A phenylalanine at the end of a target helix sat in the middle of this site, ringed by aromatic side chains from the starting 75-residue minibinder. The target was the antitoxin Xre/MbcA/ParS-like toxin-binding domain-containing protein from Algoriphagus, possibly just one domain of it.

Target sequence: MSQTWRIRFSASNPEVIETGIRPYHFFQDSPSLVNEPRETYGAVLDFHETGQFFEFLDFTTHDIAEVMEIDPSTLFRWKKEDRKLSKSLTKNLLEMDQIIAKGIRIFGSEALLSQWLHTPNSSLGDQKPANLLKNPYQISLIDQALEAISWGNIL

Starting binder: SKEELLDRLKREAKSVDDPEVRYLFQLLYNVVRQEKPDEGFAEFFATRLIELLEERGMDDAVELAREALRYARSQ

Structure prediction before any mutation:
């Protein structure tokens, strides 16, 4: 498991150089994205496609239900049915996955990003970054934090 | 000074043989160069960097990582 994009630093051009950029990490090869690559607005994930994504984030059943804005009994039923997620829920998960893909590129490691996601962060009000990812209105705080360290000209 | 600290971090990011250590020094450099260094990233990267450096017995580099963290916290 663990295909990661690496940030390269050039001695002659010390800007961060991204190689092999994929905008999503877990959902990049989803049928909806592969068949309509320019328009994620209409993308629809099946429930089973979310398993590795939530496993990576170490989300509990409660965390998953919170992200999907349903109660646990509804979540159990959706899993059993392999239900198609709504367009809006799919969009939220894709946005979370964009942040994950960006974080892996910046950190150079899935493991390091995962550690960061679960470490309380004083710049985020002592919250774990994973908690902010669960809320679509707070995803932009994570994105801004990651962008701030990716814009650094290291060399 | 900030500029002196950045120069030392940059030298470590170019010269250390261990790729993981070099990369963490580069990340820490990026944080320290911010107008207002993000304390959360500084704490996280420095802690992980110090763990690796201590395993490798690189005491001078450990002190540099601690100095970078102290600087970020003072801003």
């Amino acid at each position: 498991m663990s295909q990661t994009w690496r940030i390269r630093f050039s001695a002659s051009n010390p800007e961060v150089i991204e190689t092999g950029i994929r905008p999503y990490h877990f959902f990049q090869d989803s049928p909806s994205l592969v068949n309509e690559p320019r328009e994620t607005y209409g993308a629809v994930l099946d429930f089973h496609e979310t398993g590795q994504f939530f496993e990576f984030l170490d989300f509990t059943t409660h965390d998953i239900a919170e992200v999907m804005e349903i109660d646990p009994s509804t979540l159990f039923r959706w899993k059993k049915e392999d239900r198609k997620l709504s367009k809006s829920l799919t969009k939220n998960l894709l946005e979370m996955d964009q942040i994950i893909a960006k974080g892996i590129r910046i950190f150079g490691s899935e493991a390091l990003l995962s550690q960061w996601l679960h470490t309380p962060n004083s710049s985020l009000g002592d919250q774990k970054p994973a908690n902010l990812l669960k809320n679509p209105y707070q995803i932009s705080l994570i994105d801004q934090a990651l962008e701030a360290i990716s814009w650094g000209n290291i060399l | 000074s900030k500029e002196e600290l950045l120069d030392r971090l940059k030298r470590e990011a170019k010269s250390v043989d261990d790729p993981e250590v070099r990369y963490l020094f580069q990340l820490l450099y990026n944080v320290v160069r911010q107008e207002k260094p993000d304390e959360g990233f500084a704490e996280f990267f420095a802690t992980r960097l110090i763990e690796l450096l201590e395993e490798r017995g690189m005491d001078d580099a450990v002190e540099l990582a601690r100095e970078a963290l102290r600087y970020a916290r003072s801003q």

Every structure and outcome here was computed, and none was confirmed by experiment.

That phenylalanine, target F107, formed a hydrophobic patch with L112, W116, A145 and I149. Binder helix 3 covered the patch with F41, F44 and F45, while helix 2 lay alongside, its Y23 and N30 hydrogen bonding to the target backbone.

## Round 1: R33K and F41K

Owing to R33K and F41K, the predicted complex weakened sharply. In the starting binder, R33 had rested on target G152, and F41 had nestled among F107, W116, A145, L146 and I149. The variant could not be placed reliably. Burying a charged lysine in that greasy pocket was the likelier problem, though the two substitutions were not separated.

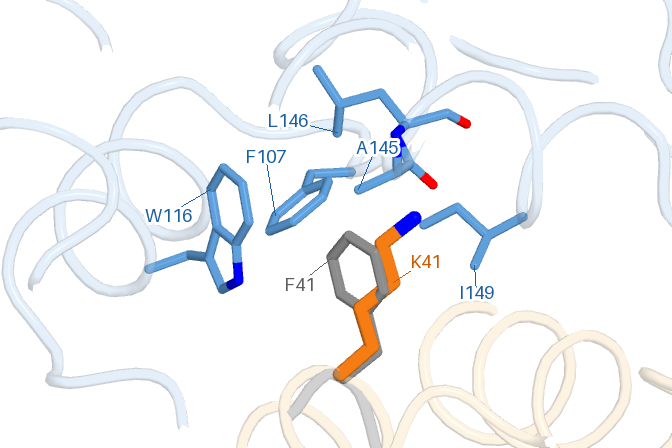
F41K laid onto the earlier pose near target F107, W116 and I149, with the old side chain gray, the new one orange and target residues blue. The close-ups each come from a single predicted structure, whose polar contacts are dashed; the text goes by what most predictions agree on, which may be fewer bonds.

## Round 2: L27K and N30I

L27K and N30I, both on helix 2, greatly weakened predicted binding. Binder L27 had packed on target I106, whereas K27 hydrogen bonded to the I149 backbone. I30 gave up asparagine's bond to that backbone and lay against target I149, W151 and I154, and binder F44 lost target T119. The new contacts may have been too little to pay for a charge beside the hydrophobic patch.

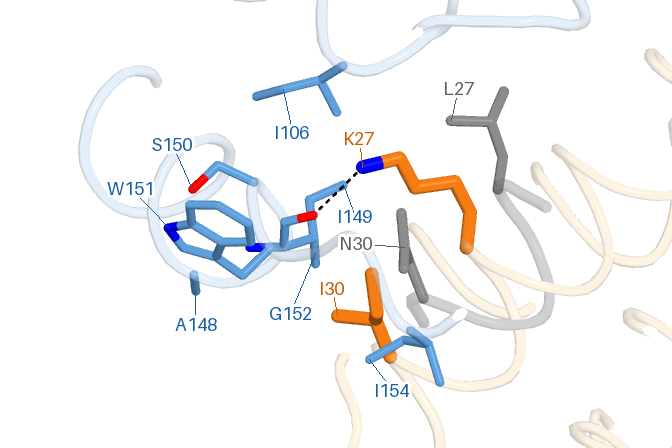
L27K and N30I beside target I106, I149, W151 and I154.

## Round 3: E39V

E39V made the binder bind better in the prediction, and it was carried forward. At the start of helix 3, E39 had only grazed target S123; valine grazed S122 and S123, and binder N30 gained packing on target I149. Such light contacts explained little, so the benefit may have been indirect.

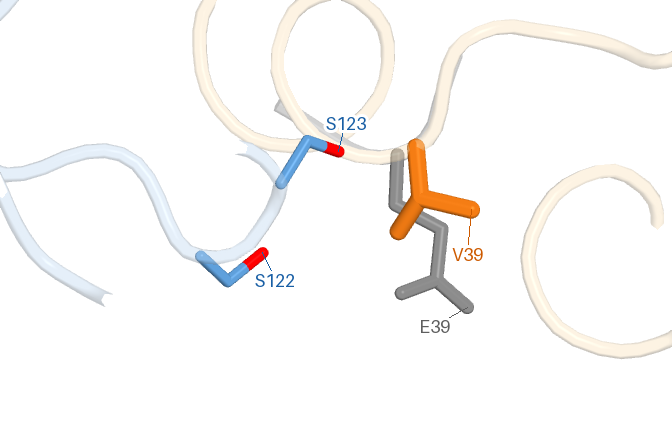
E39V next to target S122 and S123.

## Round 4: Y23F and V39A

For Y23F with V39A, the computed verdict was strongly unfavorable. Without its hydroxyl, binder residue 23 lost the hydrogen bond to the target I106 backbone, though the ring lay against F9, F107 and G108. A39 brushed only target S123. The binder also shifted, and its Q34 bonded to the target A148 backbone. Either substitution could have contributed.

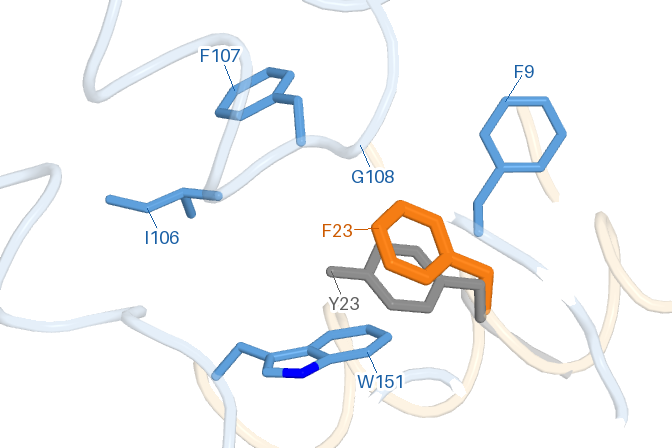
Y23F near target F9, I106 and F107, with the old binder laid onto the new pose.

## Round 5: F45H

With F45H, the binder was predicted to rank far below the running best. F45 had bridged target F107 and I149, and no trustworthy pose emerged with histidine. A smaller, polar ring needs hydrogen-bond partners, which those hydrocarbon side chains cannot offer, and that probably explained the loss.

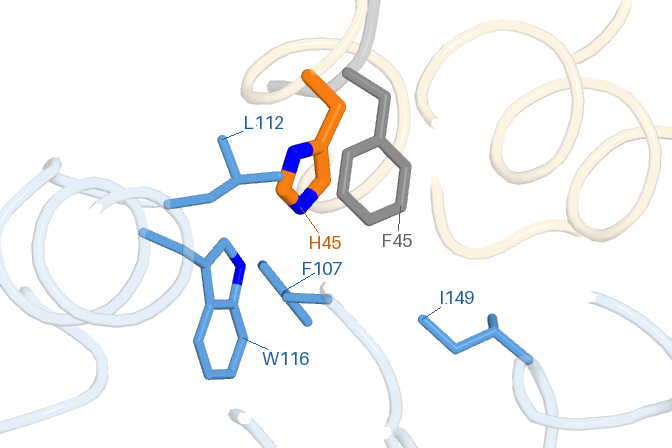
F45H laid onto the earlier pose, facing target F107 and I149.

## Round 6: V31L and E43A

Owing to V31L and E43A, the modelled complex became much weaker. V31 on helix 2 had skimmed target I149, and E43 on helix 3 had hydrogen bonded to target S122. Crowding by the larger leucine and loss of that bond were both plausible causes, but the variant's placement was too uncertain to tell.

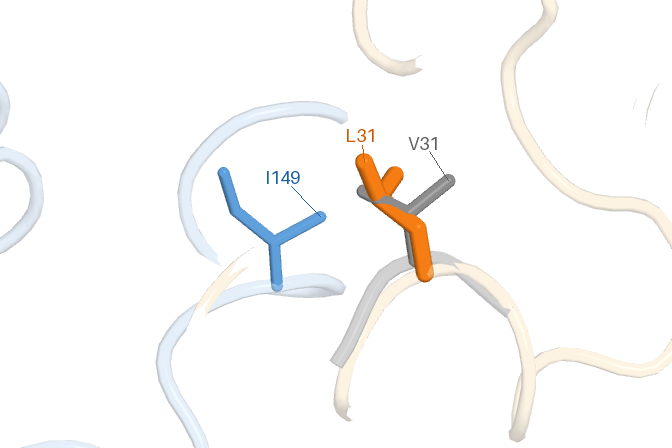
V31L laid onto the earlier pose beside target I149.

## Round 7: N30Q and R33F

N30Q and R33F left predicted binding about unchanged and were not kept. Binder N30 and R33 had hydrogen bonded to the backbones of target I149 and W151, respectively. Q30 only brushed I149 and G152, and F33 brushed G152. Both bonds disappeared at little apparent cost, suggesting that neither was essential.

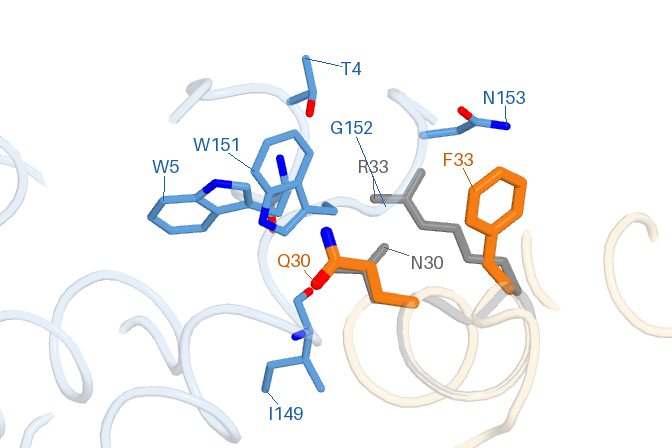
N30Q and R33F near target I149, W151 and G152, with the old binder laid onto the new pose.

## Round 8: L27M

L27M made the design a much poorer predicted binder. Leucine had lightly touched target I106, F107 and L112, while methionine turned to I149. Binder N30 lost its own packing on I149, and Y23 gained a bond to the target F107 backbone. Since both side chains are hydrophobic, leucine's branched shape presumably mattered.

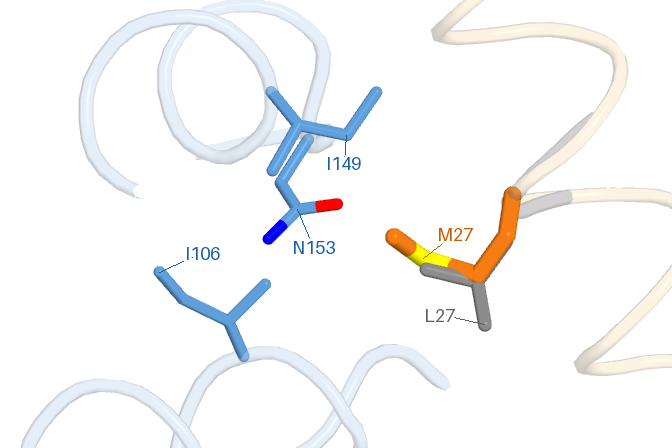
L27M near target I106 and I149, with the old binder laid onto the new pose.

## Round 9: Y23F

For Y23F alone, the computed verdict was unfavorable. The ring still packed on target I106, F107 and G108, but the hydrogen bond to the I106 backbone was gone. This clean comparison suggested that the end of that target helix rewarded a polar partner.

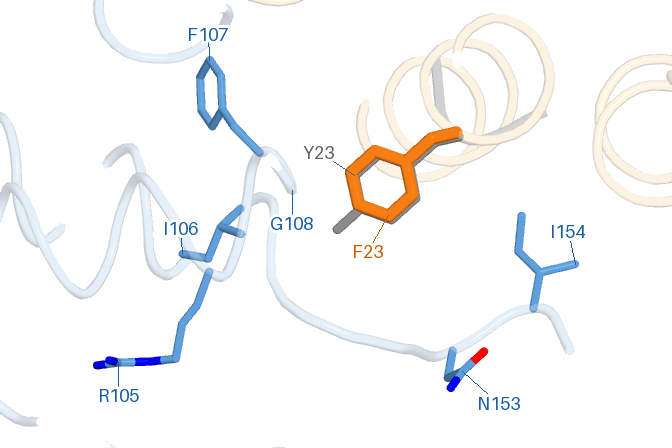
Y23F against target I106, F107 and G108.

## Round 10: Y23F and R33K

With Y23F and R33K, the binder was expected to rank below the running best. F23 kept target F107 and G108 but lost I106. K33 dropped arginine's bond to the target W151 backbone and found no lasting partner. The decline resembled that of Y23F alone, so R33K probably added little harm.

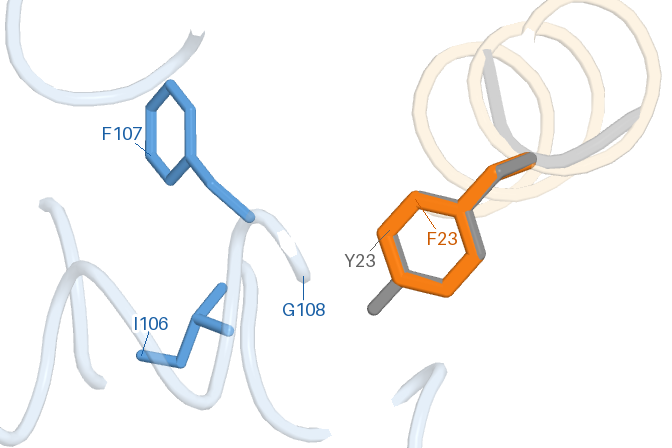
Y23F by target I106, F107 and G108, with the old binder laid onto the new pose.

## Round 11: V39I and F44A

Owing to V39I and F44A, the predicted complex weakened severely. Binder V39 had been at the fringe by target S122 and S123, but F44 had spread across F107, L112, Q115, W116 and T119. The variant had no dependable pose. Alanine's methyl cannot cover such a surface, which made F44A the stronger suspect.

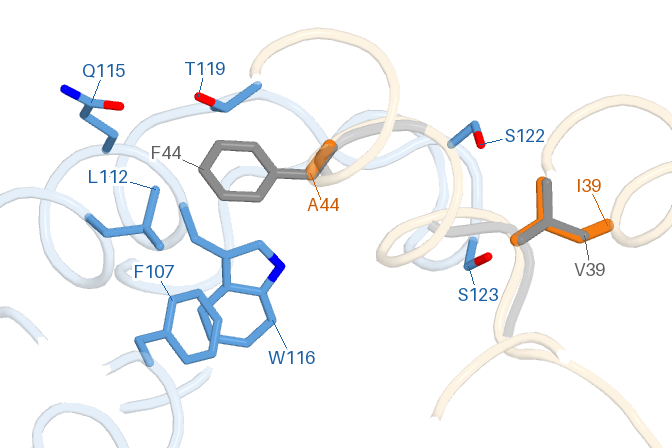
F44A and V39I laid onto the earlier pose near target L112, W116, T119 and S122.

## Round 12: L27N and F41L

L27N and F41L greatly weakened modelled binding. Binder L41 held target W116, A145 and I149 but not F107, and polar N27 skimmed I106, F107 and I149. Binder Y23 also lost its bond to I106 and its packing on F107. An amide among hydrophobic neighbours may have unsettled helix 2, although a poor fit of L41 remained possible.

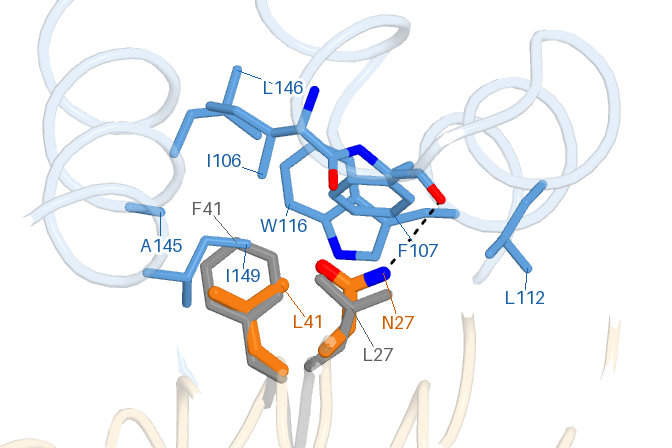
F41L and L27N among target I106, F107, W116 and I149.

## Round 13: A13Q and F41M

A13Q and F41M made the design a better predicted binder, and both joined the running best. On helix 1, A13 had grazed target L155, while Q13 made no persistent contact. M41 packed on target W116, A145 and I149, losing F107 just as leucine had. Flexible methionine perhaps fitted the pocket more comfortably, but the contacts did not explain the gain, and neither substitution was tested alone.

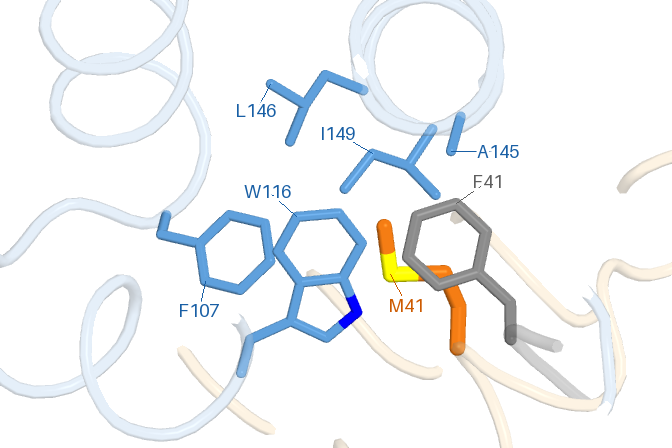
F41M among target F107, W116, A145 and I149.

## Round 14: Y23N and R48V

For Y23N with R48V, the computed verdict was favorable, and both were carried forward. N23 gave up tyrosine's ring packing but still hydrogen bonded to the target backbone, now at F107 instead of I106. On helix 3, V48 traded arginine's bond to target Q115 for packing on L112. Binder L27 gained packing on F107 as F44 lost it.

Asparagine plausibly supplied the polar group that phenylalanine had lacked, while valine extended the hydrophobic face. The credit could not be divided between them.

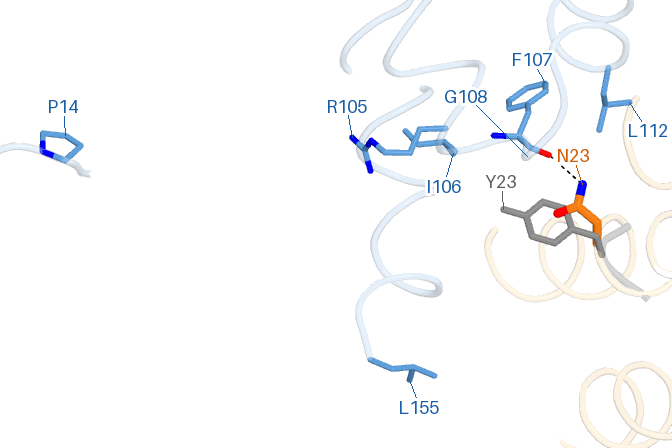
Y23N beside target I106, F107 and G108.

## Round 15: L24I

With L24I, the binder was predicted to rank alongside the running best, so leucine stayed. L24 on helix 2 had packed against target L112, which isoleucine only brushed. This contact apparently tolerated some loosening.

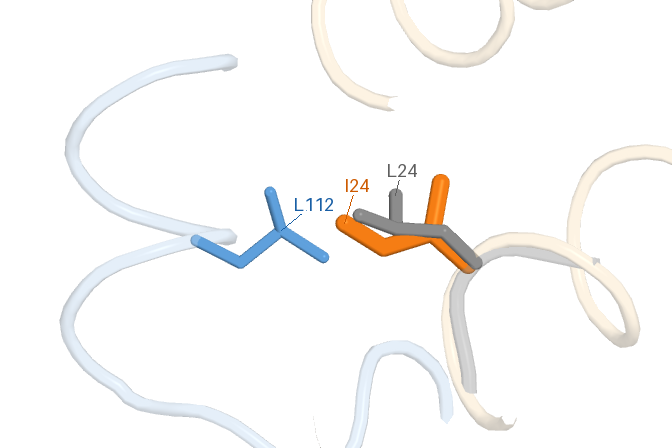
L24I next to target L112.

## Round 16: F44Y and V48E

Owing to F44Y and V48E, the modelled complex was far weaker. Binder F44 had covered target L112, Q115, W116 and T119, with V48 also on L112, and the variant found no convincing placement. Burying a hydroxyl, setting a carboxylate against leucine, or both could have been costly. Arginine had been accommodated at position 48, but its long chain could reach a polar partner.

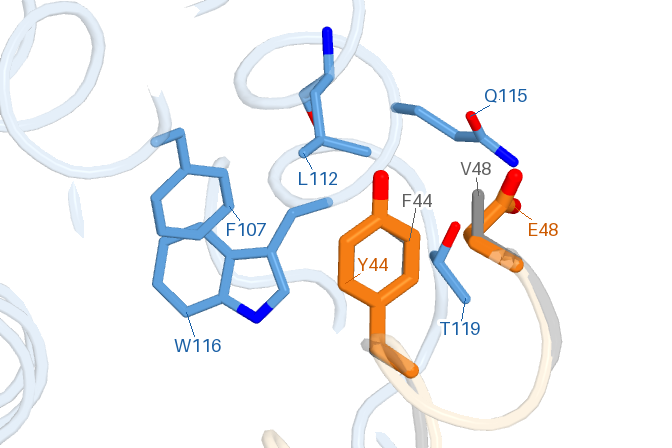
F44Y and V48E laid onto the earlier pose near target L112, Q115 and W116.

## Round 17: Q34G

Q34G left predicted binding essentially unchanged and was not adopted. Q34, in a binder loop, had only skimmed target A148 and I149, and glycine made no regular contact. The side chain seemed dispensable.

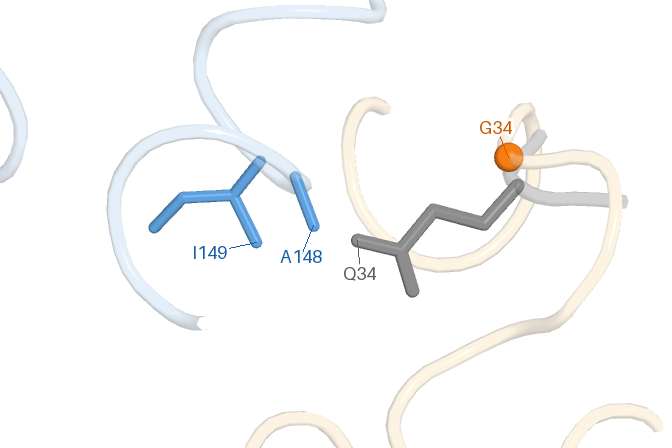
Q34G near target A148 and I149.

## The resulting design

The overall best came from round 14 and carried A13Q, Y23N, E39V, F41M and R48V. It was predicted to bind far better than the start, with a confidently modelled interface in which M41 also reached target F107.

Final binder: SKEELLDRLKREQKSVDDPEVRNLFQLLYNVVRQEKPDVGMAEFFATVLIELLEERGMDDAVELAREALRYARSQ

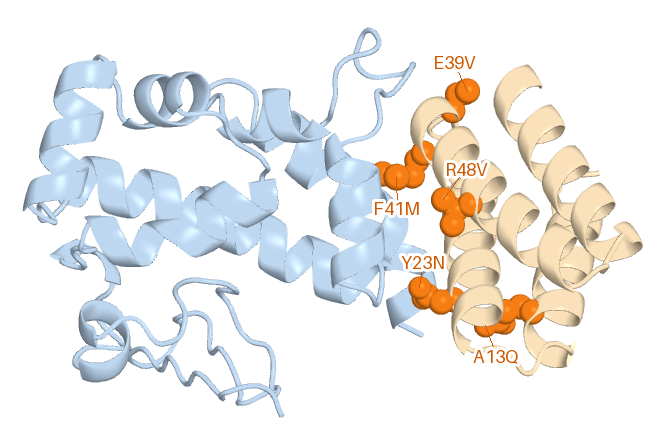
The whole final complex, with the target pale blue, the binder pale orange and side chains that differ from the start as orange spheres.

## What this target wanted

The predictions favored a hydrophobic helix 3 face over target F107, L112, W116, A145 and I149. That meant methionine at binder position 41, with phenylalanine also workable, phenylalanines at 44 and 45, and valine at 48. On helix 2 they favored leucine at 27, leucine or isoleucine at 24, and a side chain at 23 able to hydrogen bond to the target backbone at I106 or F107.

At the rim, valine was preferred to glutamate at 39, and binder D38, G40 and E43 held target S122 and S123 through hydrogen bonds. Positions 30, 33 and 34 tolerated some change.

The clearest things to avoid, each predicted to hurt on its own, were histidine at 45, methionine at 27 and phenylalanine at 23. Paired substitutions argued less directly against lysine or leucine at 41, polar residues at 27, alanine or tyrosine at 44, glutamate at 48, and V31L combined with E43A.